# Changing a minibinder against pyridoxamine 5'-phosphate oxidase

Target, pyridoxamine 5'-phosphate oxidase: MRGSDCLPYCERMAFDPSDVPAFVAFVRAEAQGVVATVSPSGAPEAALVGIAALDDGTLVFDTLVGSRKAENLRHDHRIAVVIGTDGAVSAQIDGFGTIVRGTLREEYGGAYNEQFPGSRALDPDFAVVVVRPAWVRVYDASATPARVTESRW

Starting binder, 70 residues: MARFTPEEIREIFRRLEKGDFNRAMRPADVLRTPEERRALLAAIEGQGPPTSEAGKKALRLFKEALEQWD

Here is the predicted structure of the unmutated complex.
């Protein structure tokens, strides 16, 4: 890696939303995002969470088992995610969240803990949420005019 | 009622066997009732068990996702 090899946008360059490896790399570089869930009364509720990504584009986060996020997902599996909060490139995701149990909880929670050392996603007080992206939109404000691309998964 | 044809069931199973949980779940997004979800799961399980480790994991997640809303 010499002086001219790294563009100013290495970790925040726009990507094709249908390119799953590029999406995963973007999510891993950002490491967090805002998740939006739906309350029992239909209200949107948003919170910042650490977000891990698996190679297939599946996202993982943890939350307290009694949190509003967990309660909302038990009622309504729809979830939206925004990643890329302080750069020119952001990703918007619509998808579905599943609170996983048993061996799936161990596998996905373990993957989360590997990407966030010191996290305790497998403690009994935490729920592990697996997010399936269904739609991904990339907004690139570094382009003139700003560029928007999207893909259904 | 038969929401999915046998060909559609085979395609969903093929996606699961490749470990493609996301695309395997896409057809289920239109289902509105627990009965429909259970019928789909039964049809998928009737294809036989997956043979790959990726497929076994994808089926477990597929089942968890379909059952969460009961």
């Amino acid at each position: 890696m010499r002086g001219s090899d790294c563009l100013p946008y290495c970790e925040r360059m726009a990507f094709d939303p249908s390119d799953v490896p590029a999406f995963v790399a973007f999510v891993r570089a950002e490491a967090q995002g805002v998740v939006a869930t739906v309350s029992p009364s239909g209200a949107p509720e948003a919170a910042l969470v650490g977000i891990a990504a698996l190679d297939d584009g599946t996202l993982v986060f943890d939350t307290l088992v009694g949190s509003r996020k967990a309660e909302n997902l038990r009622h309504d599996h729809r979830i939206a995610v925004v990643i890329g909060t302080d750069g020119a490139v952001s990703a918007q995701i619509d998808g579905f969240g599943t609170i996983v149990r048993g061996t799936l909880r161990e596998e996905y929670g373990g993957a989360y803990n590997e990407q966030f050392p010191g996290s305790r996603a497998l403690d009994p007080d935490f729920a592990v949420v697996v997010v399936r992206p269904a739609w991904v939109r990339v907004y690139d404000a570094s382009a003139t005019p700003a560029r928007v691309t999207e893909s259904r998964w | 009622m038969a929401r999915f044809t046998p060909e559609e069931i085979r395609e969903i199973f093929r996606r699961l066997e490749k470990g493609d949980f996301n695309r395997a779940m896409r057809p289920a997004d239109v289902l509105r009732t627990p009965e429909e979800r259970r019928a789909l799961l039964a049809a998928i399980e009737g294809q036989g068990p997956p043979t790959s480790e990726a497929g076994k994991k994808a089926l477990r997640l597929f089942k968890e996702a379909l059952e969460q809303w009961d």

The target site combined a strand surface bearing Phe96, Thr98, Val130 and Arg132, a helix bearing Leu104, Glu107 and Tyr108, and the loop residues His77 and Trp153. The binder's second helix gathered around target Arg132, while its fourth lay against the target helix and the neighboring strands. All structures and binding outcomes were computational predictions, unconfirmed by measurement.

## Asparagine 22 to alanine, aspartate 29 to arginine

With these two changes in the binder's second helix, predicted binding stayed about level. Asn22 had rested against target Arg132, and Asp29 had formed a salt bridge with it. The mutant adopted a different pose, with Ala22 against target Asp56 and Arg29 hydrogen-bonded to the backbone of target Pro133, which may have offset the lost bridge. The starting design remained the current lead.

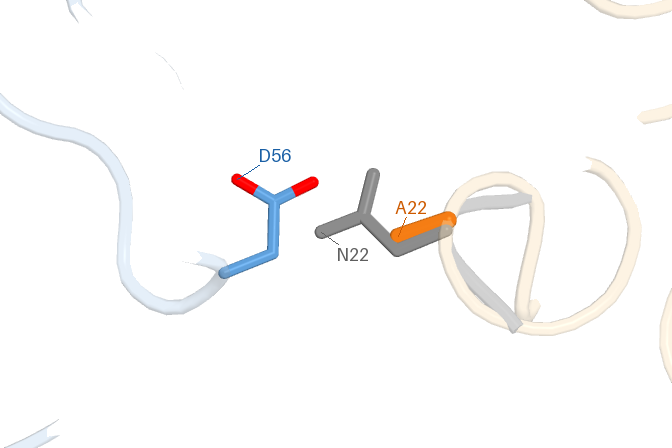
Asparagine 22 (gray) to alanine (orange) beside target Asp56 (blue), with the old binder laid onto the new pose. The close-ups each come from a single predicted structure, whose polar contacts are dashed; the text counts only contacts that most of the models share.

## Phenylalanine 21 to leucine, asparagine 22 to alanine, tryptophan 69 to proline

This mutant was expected to bind about as well as the current lead. Binder positions 21 and 22 traded packing on target Arg132 for backbone hydrogen bonds to target Asp56, and loop position 69 lost its hold on target His77. The shifted pose apparently exchanged one set of contacts for another, and the changes were not kept.

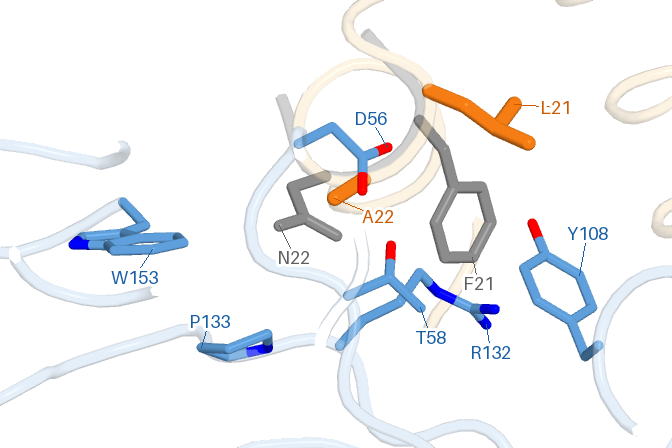
Phenylalanine 21 to leucine and asparagine 22 to alanine, near target Asp56 and Arg132.

## Aspartate 29 to phenylalanine, tryptophan 69 to asparagine

Modelled binding moved downward after these changes, and no reliable pose emerged. Phenylalanine could not reproduce the salt bridge from binder Asp29 to target Arg132, and asparagine offered target His77 much less surface than tryptophan had. Either loss may have mattered, although both positions had accepted other replacements.

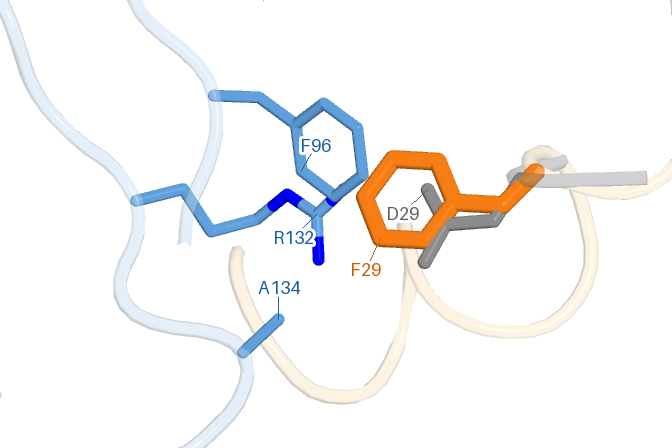
Aspartate 29 to phenylalanine, laid onto the earlier pose near target Phe96 and Arg132.

## Arginine 23 to valine, methionine 25 to lysine, lysine 57 to alanine

The prediction for this combination was reduced affinity, with the binder's placement uncertain. Binder Arg23 had only grazed target Trp153, whereas Met25 and Lys57 had lain against target Arg132 and Tyr108, respectively. A lysine beside that arginine might have been repelled, and alanine probably could not reach the tyrosine.

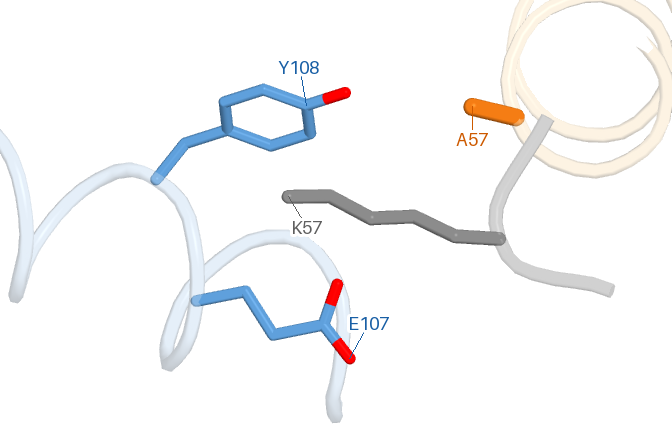
Lysine 57 to alanine, near target Glu107 and Tyr108.

## Lysine 57 to proline, glutamine 68 to glutamate

Computed affinity following these fourth-helix changes turned out lower, and the pose was unresolved. Binder Gln68 had hydrogen-bonded to the target backbone at Leu73, Gly97 and Ile99. Charged glutamate cannot donate hydrogen bonds as an amide does, and proline may have distorted the helix where Lys57 had met target Tyr108.

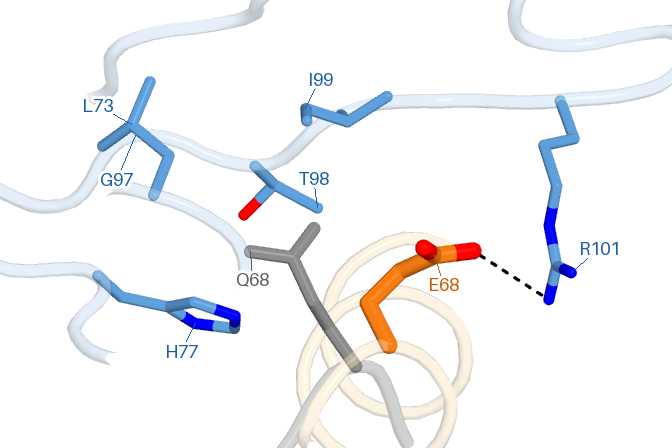
Glutamine 68 to glutamate, near target Leu73, Gly97 and Ile99.

## Arginine 32 to lysine, aspartate 70 to arginine

When these two loop changes were made, predicted binding went up. Neither position held a steady target contact before or after, so direct contacts did not explain the gain. Elsewhere, binder Glu64 acquired packing against target Val100 and a hydrogen bond to the backbone of target Arg101. This mutant became the current lead.

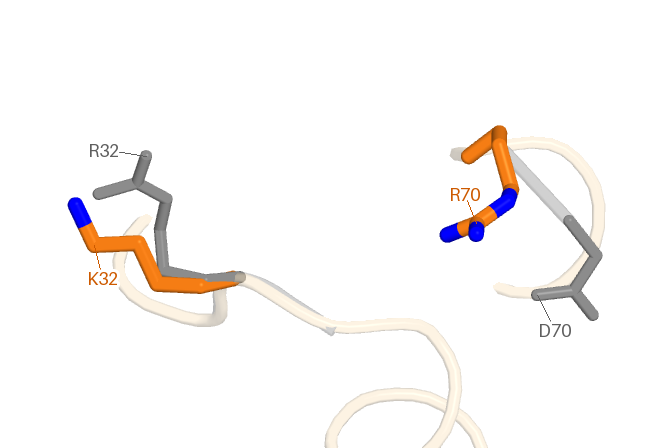
Arginine 32 to lysine and aspartate 70 to arginine, with the old binder laid onto the new pose.

## Asparagine 22 to threonine, glutamine 68 to glutamate

This mutant was expected to bind far less tightly than the current lead, and it could not be placed reliably. Binder Asn22 had bonded to the target backbone at Asp56, and Gln68 to that at Ile99. A second setback involving Glu68 suggested a preference for the neutral amide, although threonine, whose branched side chain suits helices poorly, may have contributed.

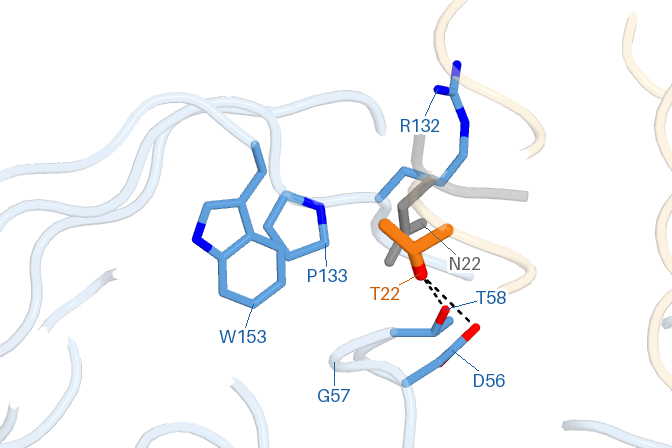
Asparagine 22 to threonine, near target Asp56 and Arg132.

## Asparagine 22 to aspartate, leucine 61 to tyrosine, glutamate 64 to lysine

Modelled binding fell steeply after these changes, leaving no dependable pose. Each offered a possible cause. Binder Asp22 brought negative charge toward target Asp56. Tyrosine added bulk where Leu61 had fitted among target Leu104, Tyr108 and Val130. Lysine reversed the charge of Glu64, which had formed a salt bridge with target Arg101.

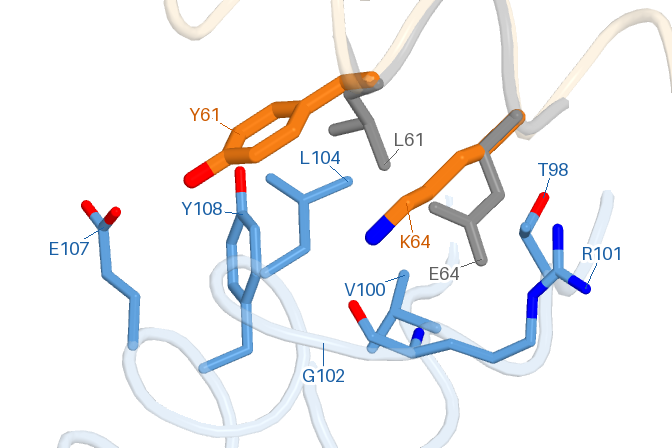
Leucine 61 to tyrosine and glutamate 64 to lysine, laid onto the earlier pose near target Arg101, Leu104 and Tyr108.

## Threonine 5 to serine, glycine 46 to alanine, proline 49 to glutamate

The prediction for this combination was increased affinity. None of these positions touched the target steadily in either design, and binder Glu64 lost its packing on target Val100, so the contacts offered no explanation. Alanine may have stabilized the third helix, but its effect could not be separated from the loop changes at 5 and 49. All three were carried forward.

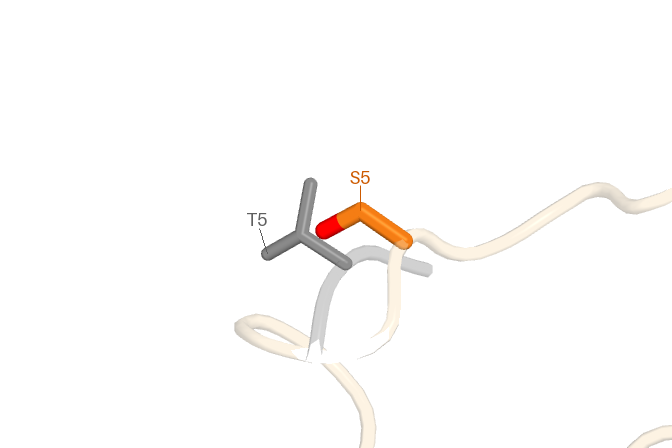
Threonine 5 to serine, with no target residue close enough to draw.

## Phenylalanine 21 to leucine, asparagine 22 to methionine

Computed affinity following this pair turned out essentially unchanged. In a shifted pose, both new residues made backbone hydrogen bonds to target Asp56, and Met22 lay against target Arg132 and Trp153. Lost packing elsewhere and like-charge approaches, binder Asp20 to target Asp56 and binder Arg26 to target Arg132, may have cancelled any benefit. The current lead stood.

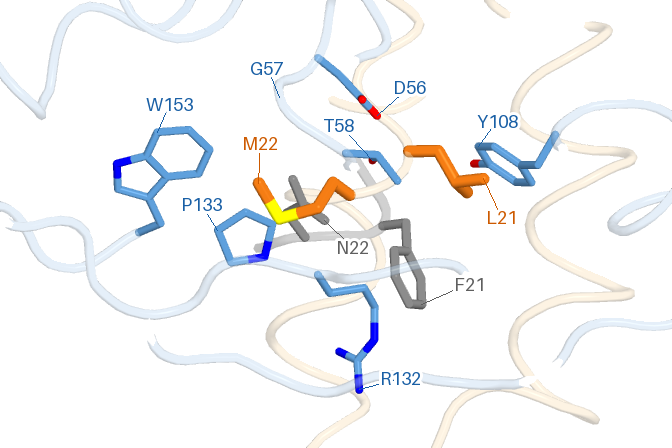
Phenylalanine 21 to leucine and asparagine 22 to methionine, near target Asp56, Arg132 and Trp153.

## Phenylalanine 21 to valine, methionine 25 to glutamine

With these changes, predicted binding went down. Both original side chains had pressed against target Arg132. In the shifted pose, Gln25 scarcely reached it, Val21 made a backbone hydrogen bond to target Asp56, and binder Gln68 lost its bond to target Ile99. Larger nonpolar side chains seemed better suited to covering the arginine's long flank.

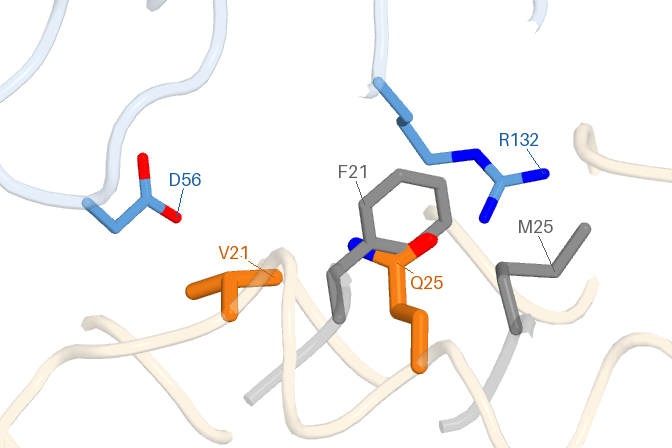
Phenylalanine 21 to valine and methionine 25 to glutamine, near target Asp56 and Arg132.

## Leucine 61 to tyrosine, glutamine 68 to leucine

This mutant was expected to bind much more weakly than the current lead, and its pose was uncertain. Tyrosine again may have crowded the spot where Leu61 met target Leu104 and Tyr108. At position 68, a leucine side chain could not replace glutamine's hydrogen bond to the backbone of target Ile99.

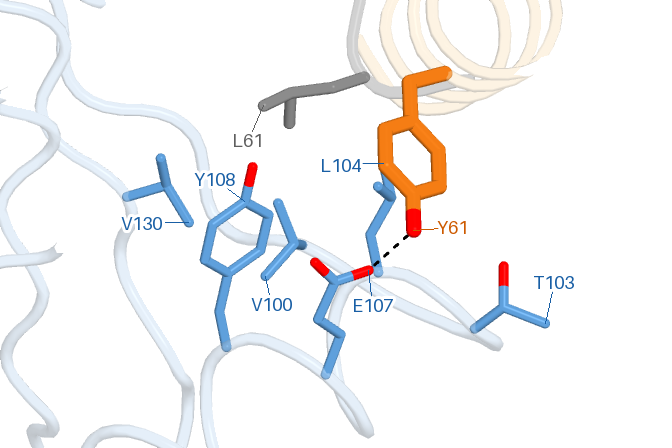
Leucine 61 to tyrosine, near target Leu104, Tyr108 and Val130.

## Lysine 57 to methionine, tryptophan 69 to threonine

Modelled binding moved downward after these changes. Binder Met57 lay against target Leu104 and Tyr108 but lacked lysine's salt bridge to target Glu107. Binder Trp69 had bonded to the backbone of target His75 and covered target Asp76, His77, Arg78 and Phe96, whereas the small threonine only brushed that region. Both losses plausibly contributed.

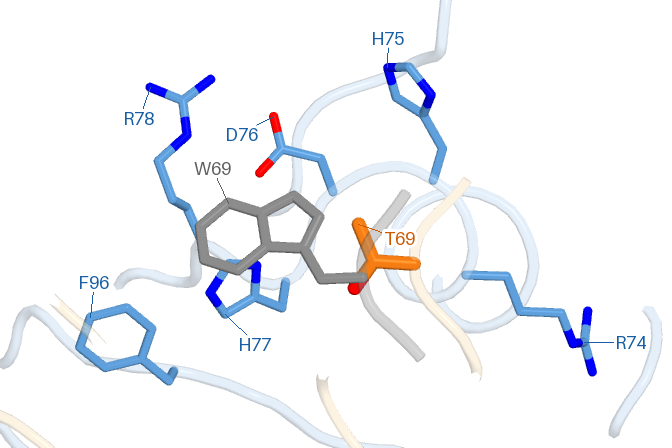
Tryptophan 69 to threonine, near target His75, His77 and Phe96.

## Aspartate 29 to glutamate, arginine 60 to valine

The prediction for this pair was sharply reduced affinity, without a trustworthy pose. Glutamate kept the charge with which binder Asp29 had paired with target Arg132, but its extra length may have spoiled the fit. Valine, short and poorly suited to helices, probably could not replace binder Arg60 against target Leu104.

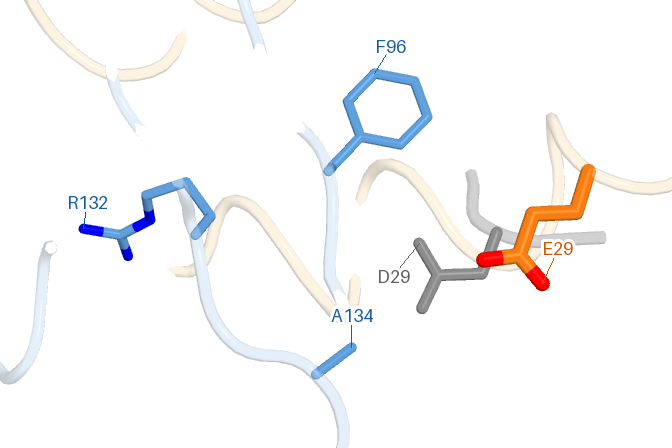
Aspartate 29 to glutamate, near target Phe96 and Arg132.

## Arginine 23 to tyrosine, arginine 60 to tyrosine, tryptophan 69 to threonine

Computed affinity following these changes turned out lower. The pose shifted, with binder position 23 still making no steady contact. Tyr60 kept the packing on target Leu104 and added contacts with target Val100 and the Arg101 backbone, but Thr69 offered only a hydrogen bond to target His77. Losing tryptophan's broad surface may have outweighed the additions.

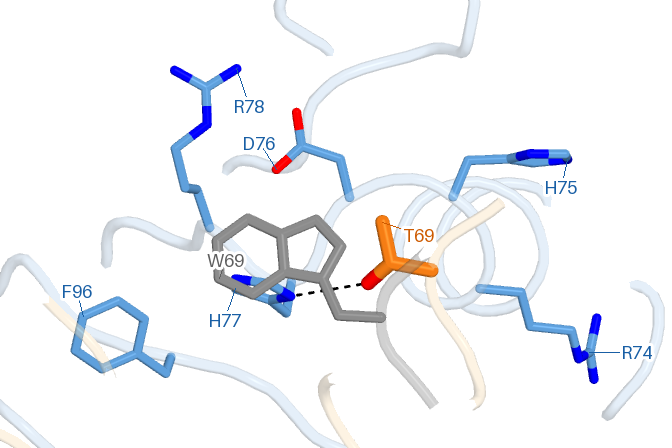
Tryptophan 69 to threonine, beside target Asp76, His77 and Arg78.

## Arginine 23 to alanine, proline 27 to leucine

When these second-helix changes were made, predicted binding went up. Neither position contacted the target steadily before or after, but their neighbors rearranged. Binder Phe21 and Asn22 gained packing on target Phe96, and Asn22 bonded to the backbone of target Pro133, while binder Asn22 and Met25 left target Arg132. Removing a proline may have relaxed the helix, though neither change was tested alone. Both were kept.

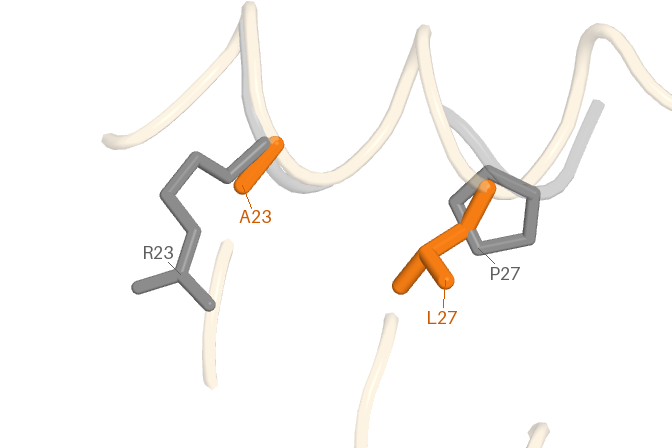
Arginine 23 to alanine and proline 27 to leucine, with the old binder laid onto the new pose.

## The final design and what the predictions favored

The last mutant was the best overall: MARFSPEEIREIFRRLEKGDFNAAMRLADVLKTPEERRALLAAIEAQGEPTSEAGKKALRLFKEALEQWR

It carried Ser5, Ala23, Leu27, Lys32, Ala46, Glu49 and Arg70. It was predicted to bind far better than the starting design, with moderate confidence in the modelled interface.

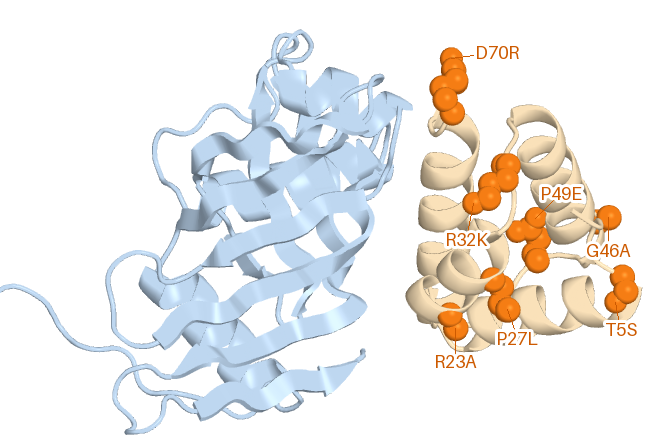
The final complex, with the target pale blue, the binder pale orange and the changed side chains as orange spheres.

The predictions favored preserving the contact residues while changing positions without steady target contacts. Because every mutant combined changes, preferences at single positions remained inferences.

On the binder's second helix, the favored arrangement placed sizable nonpolar side chains at 21 and 25, around target Phe96, Arg132 and His77. Binder Asn22 and Arg26 supplied hydrogen bonds to the target backbone, and Asp29 supplied one to target His77. On the fourth helix, the predictions favored a positive Lys57 opposite target Glu107, a long Arg60 over target Leu104, an aliphatic Leu61 against target Val130, an acidic Glu64 beside target Arg101, and the Gln68 amide at the backbone of target Ile99. Just beyond, binder Trp69 spread a broad ring across target residues 75 to 77.

The changes most consistently disfavored were tyrosine at 61, loss of the amide at 68, polar replacements at 25, and replacement of Lys57 or Arg60. Small polar residues at 69 also accompanied weaker predicted binding, although proline there was tolerated in a shifted pose.